Fitting a nanobody to a PadR regulator

The surface covered by this nanobody combined a strand region rich in arginine and lysine with neighbouring helices bearing tyrosines, a histidine and glutamates. It belonged to a transcription regulator PadR N-terminal domain-containing protein, possibly represented here by a single domain. All structures and binding effects came from computation rather than experiment.

The target sequence was: MGNSKLYRGSLHTIILKLLEEHGKMYGYEITQKVKEITKGELNITEGALYPALHKLEAEELLDVEIAKVENRLRKYYKLTEKGSIETESKLKELEEYIRNMHTLVNAKWSI

The starting nanobody was: EVQLVESGGGLVQAGGSLRLSCVASGITIKDGFIAWYRQPPGNERDWVATIFGTTTLYADSVKGRFTVSRDNAKNTLYLQMNSLEPEDTATYYCWDEYREIWGQGTLVTVSS

This is the structural model for those sequences.
Amino acid sequence: MGNSKLYRGSLHTIILKLLEEHGKMYGYEITQKVKEITKGELNITEGALYPALHKLEAEELLDVEIAKVENRLRKYYKLTEKGSIETESKLKELEEYIRNMHTLVNAKWSI
Amino acid sequence: EVQLVESGGGLVQAGGSLRLSCVASGITIKDGFIAWYRQPPGNERDWVATIFGTTTLYADSVKGRFTVSRDNAKNTLYLQMNSLEPEDTATYYCWDEYREIWGQGTLVTVSS
């Protein structure tokens, strides 16, 4: 996790969401896209990213494809079918969490 | 700071052998996706060999002649080049895909 402790527990979900939305990506693309989307507020380090990718791969949520792009060999990650199902589940859980926290933060407490 | 430093290049006769080294600092090569590339004079950089985990991959032009390996204790990647041909003449670079960094290169010249 880069700059916020609040994002630390969501790294796996962030990776899965990006891969669902963009298809296959290599690791550097993932870090740049997160940085772009969050306007620099979240900078995923290589030390956090690659252990997370390896764990998701070991859980069979990601597949790996080796391809040559711009005269460089790249290791691409993409969702498996299991990974797509898990992504939907994790996003639903996250949306419920956000909705509940939004309600709690904005609630006016009754006596 | 991450750095990759190549060494072991030089002038060699056709049919000879060389071993190139790439010493890494700031990263652990055991867990990396690290590769050798080469740039022949006047040409673009071409992929040569890659090692990641227990997997090694080679370009067709070097299969059977080149071997990529690593020494985790020294944090060093090697390229053993055998049966060298004049067409192998190039600057050889070490590259870390995860961080998008290159070494400075080491020149290999194979004379006929």
């Amino acid at each position: 996790m880069g700059n916020s402790k609040l994002y630390r527990g969501s790294l796996h979900t962030i990776i899965l969401k990006l891969l669902e939305e963009h298809g296959k990506m290599y690791g550097y693309e993932i870090t740049q896209k997160v940085k772009e989307i969050t306007k620099g507020e979240l900078n995923i380090t290589e030390g956090a990213l690659y252990p997370a990718l390896h764990k998701l791969e070991a859980e069979e949520l990601l597949d790996v494809e080796i391809a040559k792009v711009e005269n460089r060999l790249r290791k691409y990650y993409k969702l498996t079918e299991k990974g797509s199902i898990e992504t939907e589940s994790k996003l639903k859980e996250l949306e419920e969490y956000i909705r509940n926290m939004h309600t709690l933060v904005n609630a006016k407490w009754s006596i | 700071e991450v750095q990759l430093v190549e060494s072991g290049g030089g002038l060699v006769q056709a049919g000879g052998s060389l071993r190139l080294s790439c010493v890494a600092s700031g990263i652990t090569i055991k867990d990396g996706f690290i590769a050798w590339y080469r740039q022949p004079p006047g040409n673009e950089r071409d992929w040569v060999a890659t090692i990641f985990g227990t997997t090694t991959l080679y370009a067709d032009s070097v299969k059977g002649r080149f071997t990529v390996s690593r020494d985790n204790a020294k944090n060093t990647l090697y390229l053993q080049m055998n049966s060298l041909e004049p067409e192998d003449t190039a600057t050889y670079y070490c590259w870390d895909e995860y961080r998008e960094i290159w070494g400075q290169g080491t020149l290999v010249t194979v004379s006929s």

Numbering ran sequentially along each chain, not by an antibody scheme. Every mutation was in the binder, and each round was built on and compared with the best design so far, the incumbent.

The first round combined Ile27Thr, Tyr98His and Glu100Asp, and was expected to enhance affinity. In CDR3, His98 stayed against target Tyr50, trading a hydrogen bond to target His54 for a backbone-mediated one with Tyr50. The shorter Asp100 preserved the salt bridges to target Arg72 and Arg74, while Thr27 in CDR1 made no lasting contact. No single mutation could be credited, and all three were carried forward.

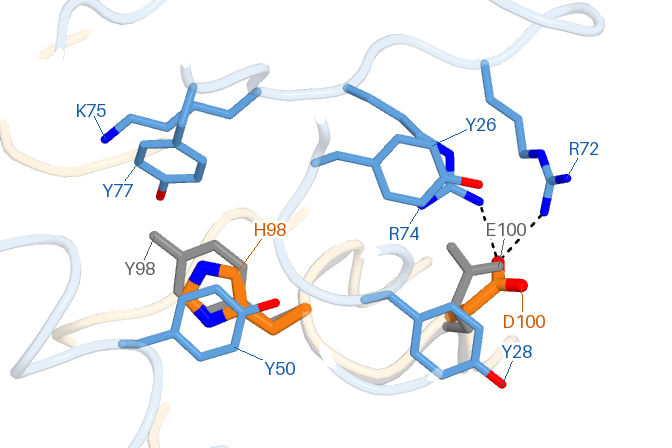
Tyr98His and Glu100Asp near target Tyr50, Arg72 and Arg74, with old side chains gray, new ones orange and target residues blue. Each close-up shows one of several predicted models, with close polar atoms joined by dashes; some don't hold up in repeat predictions, and the text doesn't count them.

His98Leu, Arg99Lys and Asp100Tyr came next, and were expected to reduce affinity sharply. The variant could not be placed reliably on the target and was dropped. Removing the carboxylate that paired with the target's arginines was a plausible cause, although the residues facing target Tyr50 and Glu46 had changed too.

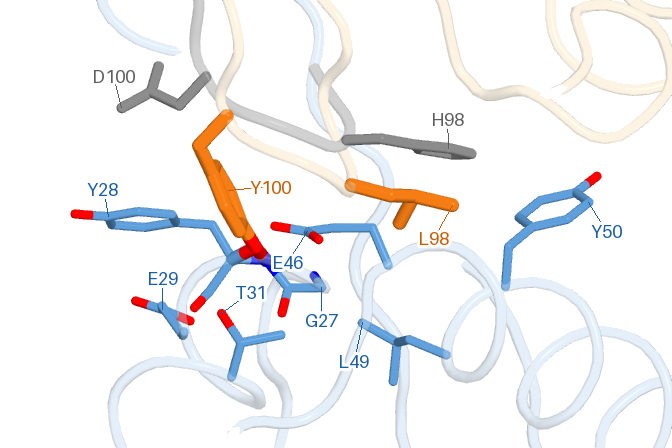
Asp100Tyr and His98Leu near target Tyr28, Glu46 and Tyr50.

With Phe52Tyr, Trp95Gln and His98Met, a reduction in affinity was expected, so the incumbent stood. Tyr52 in CDR2 added hydrogen bonds to target Glu57 and Lys75, and Met98 reached target Gly27, Leu53 and Tyr77. Gln95, however, lost the tryptophan's packing against target Arg72 and Arg74. Broad aromatic rings suit arginine's flat, charged end, so that loss may have outweighed the gains.

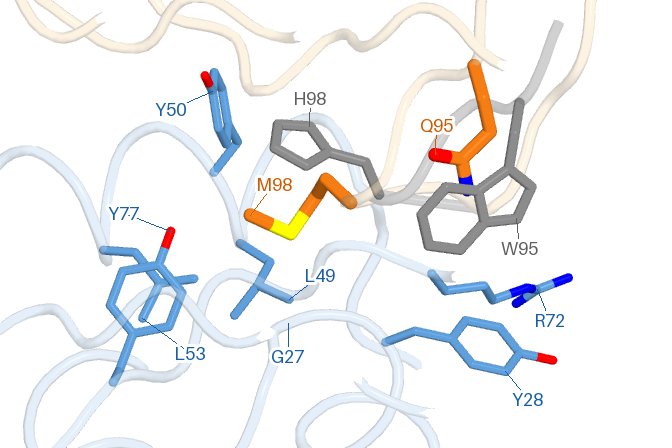
His98Met and Trp95Gln near target Tyr50, Leu53 and Arg72.

His98Tyr alone was expected to reduce affinity greatly, and was discarded. The histidine had rested on target Tyr50, but its replacement yielded no dependable binding arrangement. The contacts did not explain this, particularly since the starting design had carried the same tyrosine.

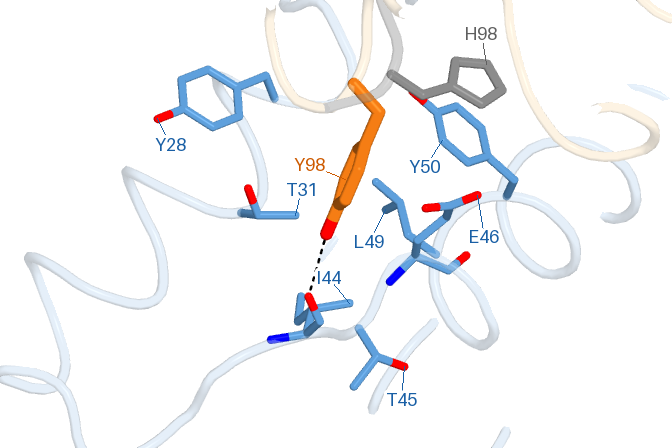
His98Tyr near target Thr31, Glu46 and Tyr50.

Thr27Ile, another reversal, was expected to leave affinity essentially unchanged. Neither side chain held a steady contact with the target, and the incumbent kept its threonine. The first round's gain therefore probably came from CDR3.

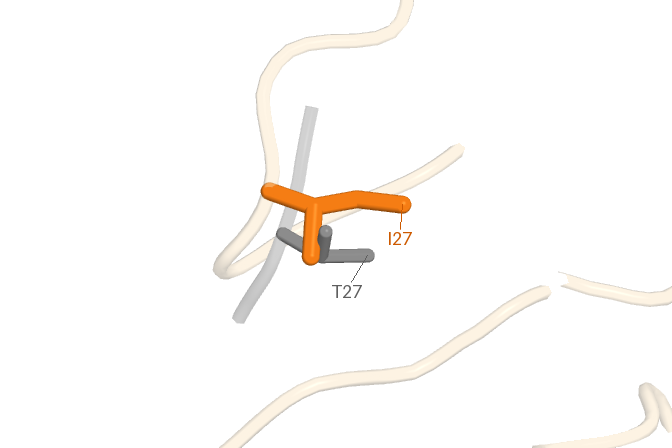
Thr27Ile, with no target residue close enough to be drawn.

Round six made the single mutation Phe52Asp, which was expected to enhance affinity. The phenylalanine had leaned on target Ile66, whereas the aspartate formed a salt bridge with target Lys75. Pairing with that positive charge was apparently worth more than the hydrophobic contact, and Asp52 joined the incumbent.

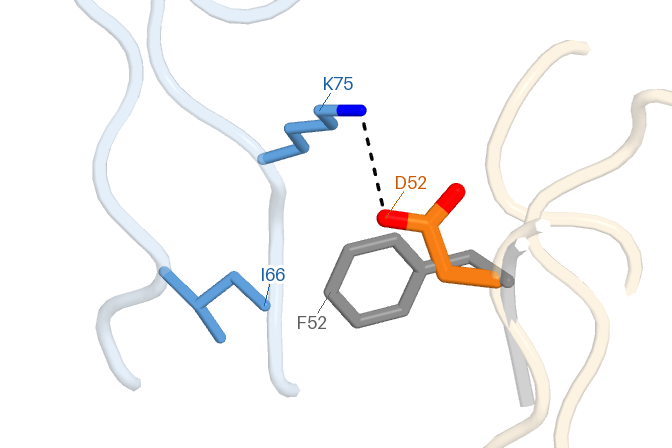
Phe52Asp beside target Ile66 and Lys75.

For Phe33Leu, Asp52Leu and Glu97Tyr, the expectation was a steep reduction in affinity. No credible complex emerged, and none was retained. The set shrank a CDR1 residue lying on target Ile66, Leu73 and Lys75, and removed the acids paired with target Lys75 and Arg74, probably leaving that basic stretch poorly matched.

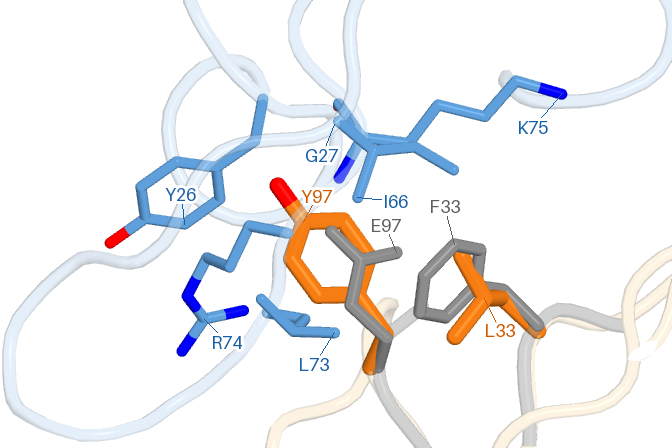
Glu97Tyr and Phe33Leu, laid onto the earlier design's pose, near target Ile66, Arg74 and Lys75.

Lys30Ser, Glu97Gln and His98Asp were expected to reduce affinity severely, and were set aside. The binding position became uncertain. Binder Lys30 had made no steady contact, so suspicion fell on neutralizing the partner of target Arg74 and on replacing the ring beside target Tyr50 with an acid.

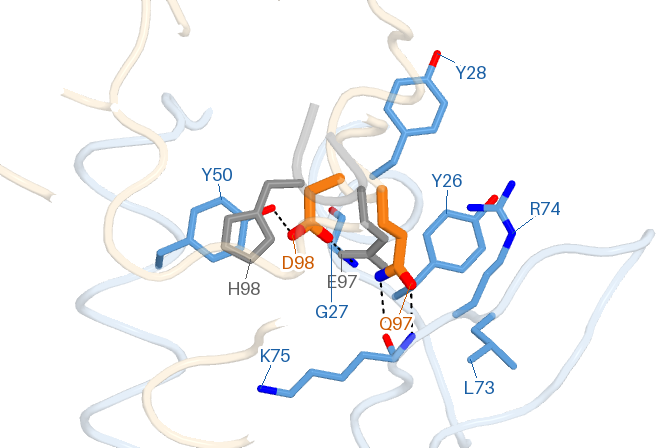
Glu97Gln and His98Asp near target Tyr50, Arg74 and Lys75.

His98Tyr was then tried with Asp52 present, and was expected to reduce affinity. The tyrosine spread across target Gly27, Tyr28, Thr31, Glu46, Leu49 and Tyr50 and hydrogen-bonded to Thr31, but lacked the backbone-mediated bond with Tyr50. A wider footprint did not guarantee a better prediction, and His98 stayed.

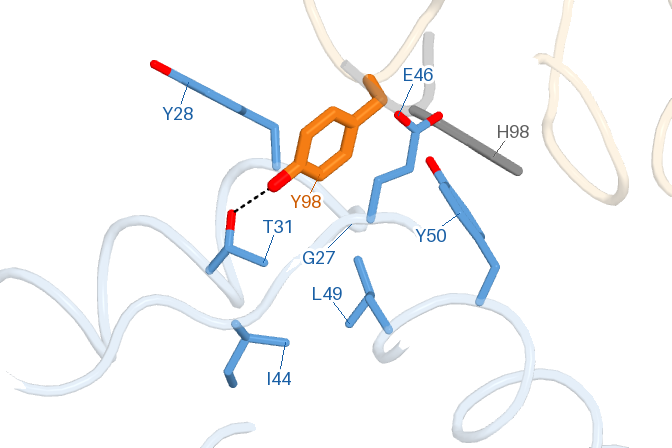
His98Tyr among target Tyr28, Thr31, Leu49 and Tyr50.

Round ten brought together Phe33Leu, Leu57Ile and His98Tyr, with an expected enhancement of affinity. Tyr98 occupied much the same helical site, Leu33 touched only target Lys75, and Ile57 in CDR2 gave up a faint contact with target Ile66. Binder Asp52 gained a hydrogen bond to target His54, while binder Glu97 met target Tyr26 and lost its salt bridge to Arg74. Since the tyrosine alone had fared worse, its companions may have let the loops settle differently. This became the incumbent.

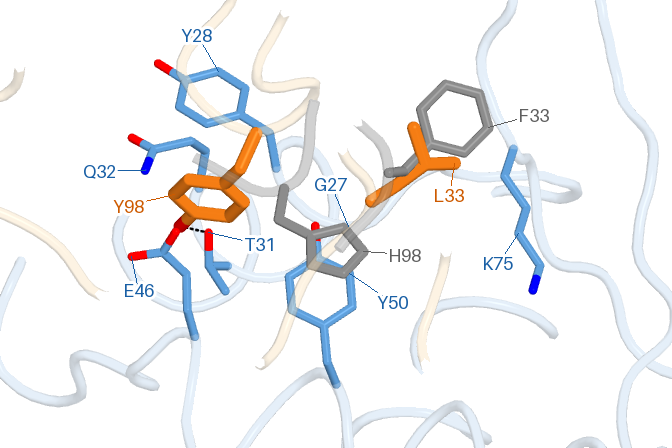
His98Tyr and Phe33Leu near target Thr31, Tyr50 and Lys75.

Affinity was expected to be reduced by Asp31Leu, in CDR1. The aspartate had packed against target Tyr50, while the leucine merely grazed Gly47, Tyr50 and His54. Binder Asp52 and Glu97 also lost packing on target His54 and Tyr26, respectively. A hydrophobic side chain seemed a poorer fit at this fairly polar spot, and Asp31 remained.

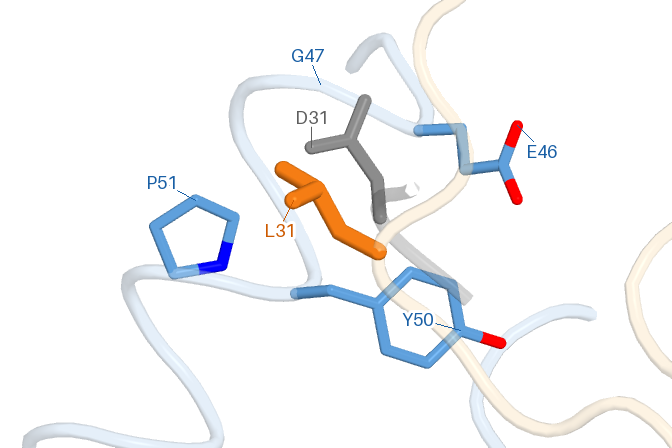
Asp31Leu near target Glu46, Gly47 and Tyr50.

Thr27Pro, Asp52Leu and Tyr98Ile followed, and a large reduction in affinity was expected. The variant found no convincing placement and was abandoned. Leucine could not reproduce the aspartate's polar bonds to target His54, Lys75 and Tyr77, nor isoleucine the tyrosine's bond to target Thr31. Proline may also have distorted CDR1.

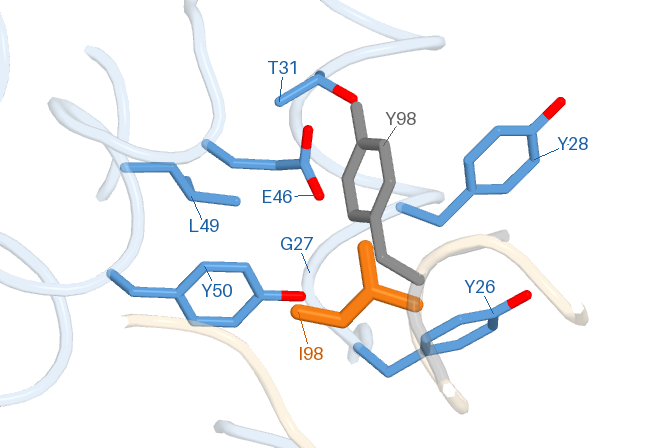
Tyr98Ile, laid onto the earlier design's pose, near target Tyr28, Thr31 and Tyr50.

Together, Thr27Ile, Thr28Asn and Gly53Thr were expected to enhance affinity, and they entered the incumbent. The new CDR1 residues made no persistent contact. In CDR2, Gly53 had only brushed target His54, but Thr53 packed against it and formed a hydrogen bond. Binder Thr54 also gained contact with His54 and a hydrogen bond to target Glu57. Thr53 was the likeliest contributor, though it was not tested alone.

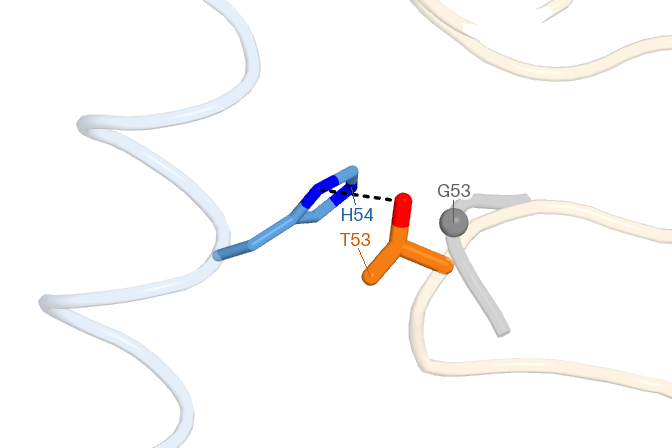
Gly53Thr beside target His54.

The combination of Thr53Asn, Thr54Leu and Tyr98Lys was expected to reduce affinity drastically. With no trustworthy complex, it went no further. It replaced the threonines bonded to target His54, Glu57 and Lys75, along with the ring covering the site around target Tyr28 and Tyr50. Any of these losses could have mattered.

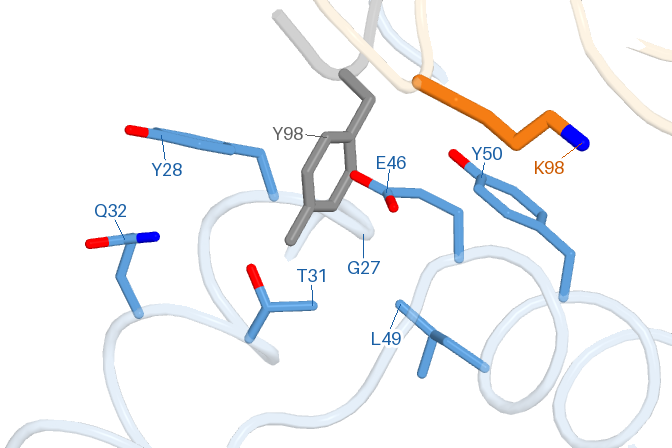
Tyr98Lys near target Tyr28, Glu46 and Tyr50.

Leu33Pro, Asp52Thr and Glu97Tyr carried an expectation of greatly reduced affinity and were not adopted. How the variant would sit remained unresolved. Threonine lacked the charge to pair with target Lys75, while tyrosine and proline may have disturbed the close fit along target Arg74 and Lys75, where binder Glu97 had made hydrogen bonds involving backbone atoms.

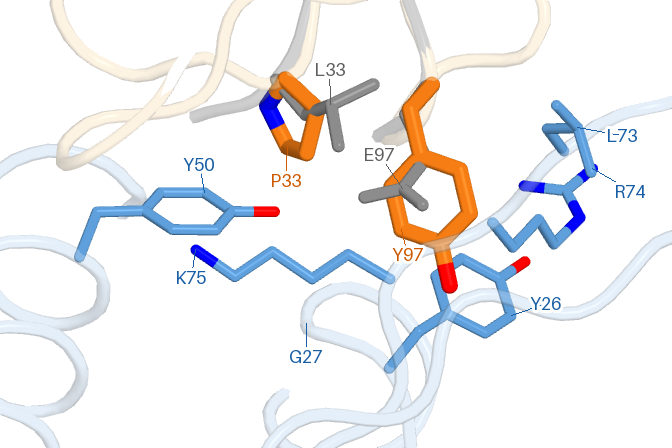
Glu97Tyr and Leu33Pro, laid onto the earlier design's pose, near target Tyr26, Arg74 and Lys75.

Asp52Asn, Thr54Val and Tyr98Phe were expected to reduce affinity heavily, leaving the incumbent in place. The model offered no secure arrangement. These mutations roughly preserved shape but removed the charge facing target Lys75 and the hydroxyls facing target Glu57 and Thr31, suggesting that shape alone was insufficient.

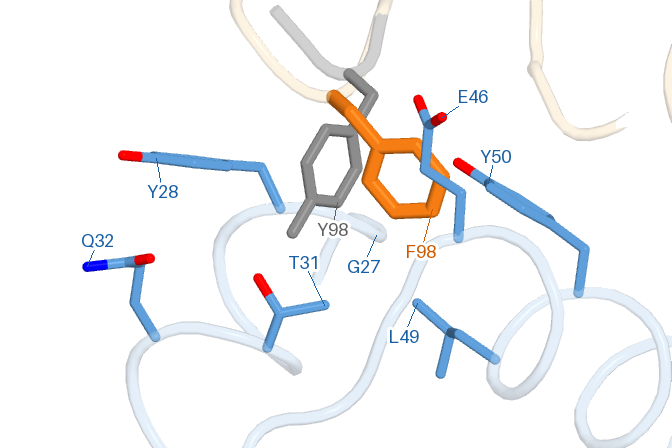
Tyr98Phe near target Tyr28, Thr31 and Tyr50.

The best design overall came from round thirteen. It had a confidently predicted interface and was expected to have far higher affinity than the start. Relative to that start, it carried Thr28Asn, Phe33Leu, Phe52Asp, Gly53Thr, Leu57Ile and Glu100Asp.

Its sequence was: EVQLVESGGGLVQAGGSLRLSCVASGINIKDGLIAWYRQPPGNERDWVATIDTTTTIYADSVKGRFTVSRDNAKNTLYLQMNSLEPEDTATYYCWDEYRDIWGQGTLVTVSS

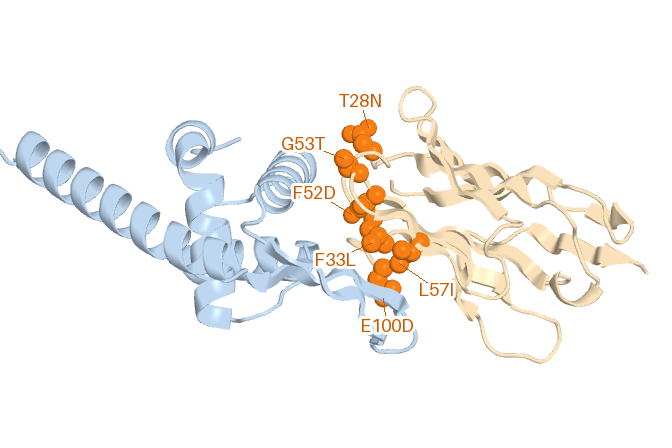
The final complex, with the target pale blue, the binder pale orange and side chains differing from the start as orange spheres.

The predictions favored acids facing the target's basic strand: binder Asp52 at Lys75, the best-isolated gain, and Asp100 at Arg72 and Arg74. Binder Trp95 supplied an aromatic face for those arginines and Glu97 ran alongside Arg74 and Lys75, while framework Tyr37, Arg45, Trp47 and Trp102 held the target from Asn71 to Leu73.

Against the helices, the predictions favored small hydroxyl-bearing residues at binder positions 53 and 54, facing target His54 and Glu57, and a ring at 98 beside target Tyr50, with the choice of histidine or tyrosine depending on the surrounding binder residues. They argued against leucine at 31 and, with the caution that these changes came in groups, against removing the acids at 52, 97 and 100 or stripping the hydroxyls that bonded to the helices.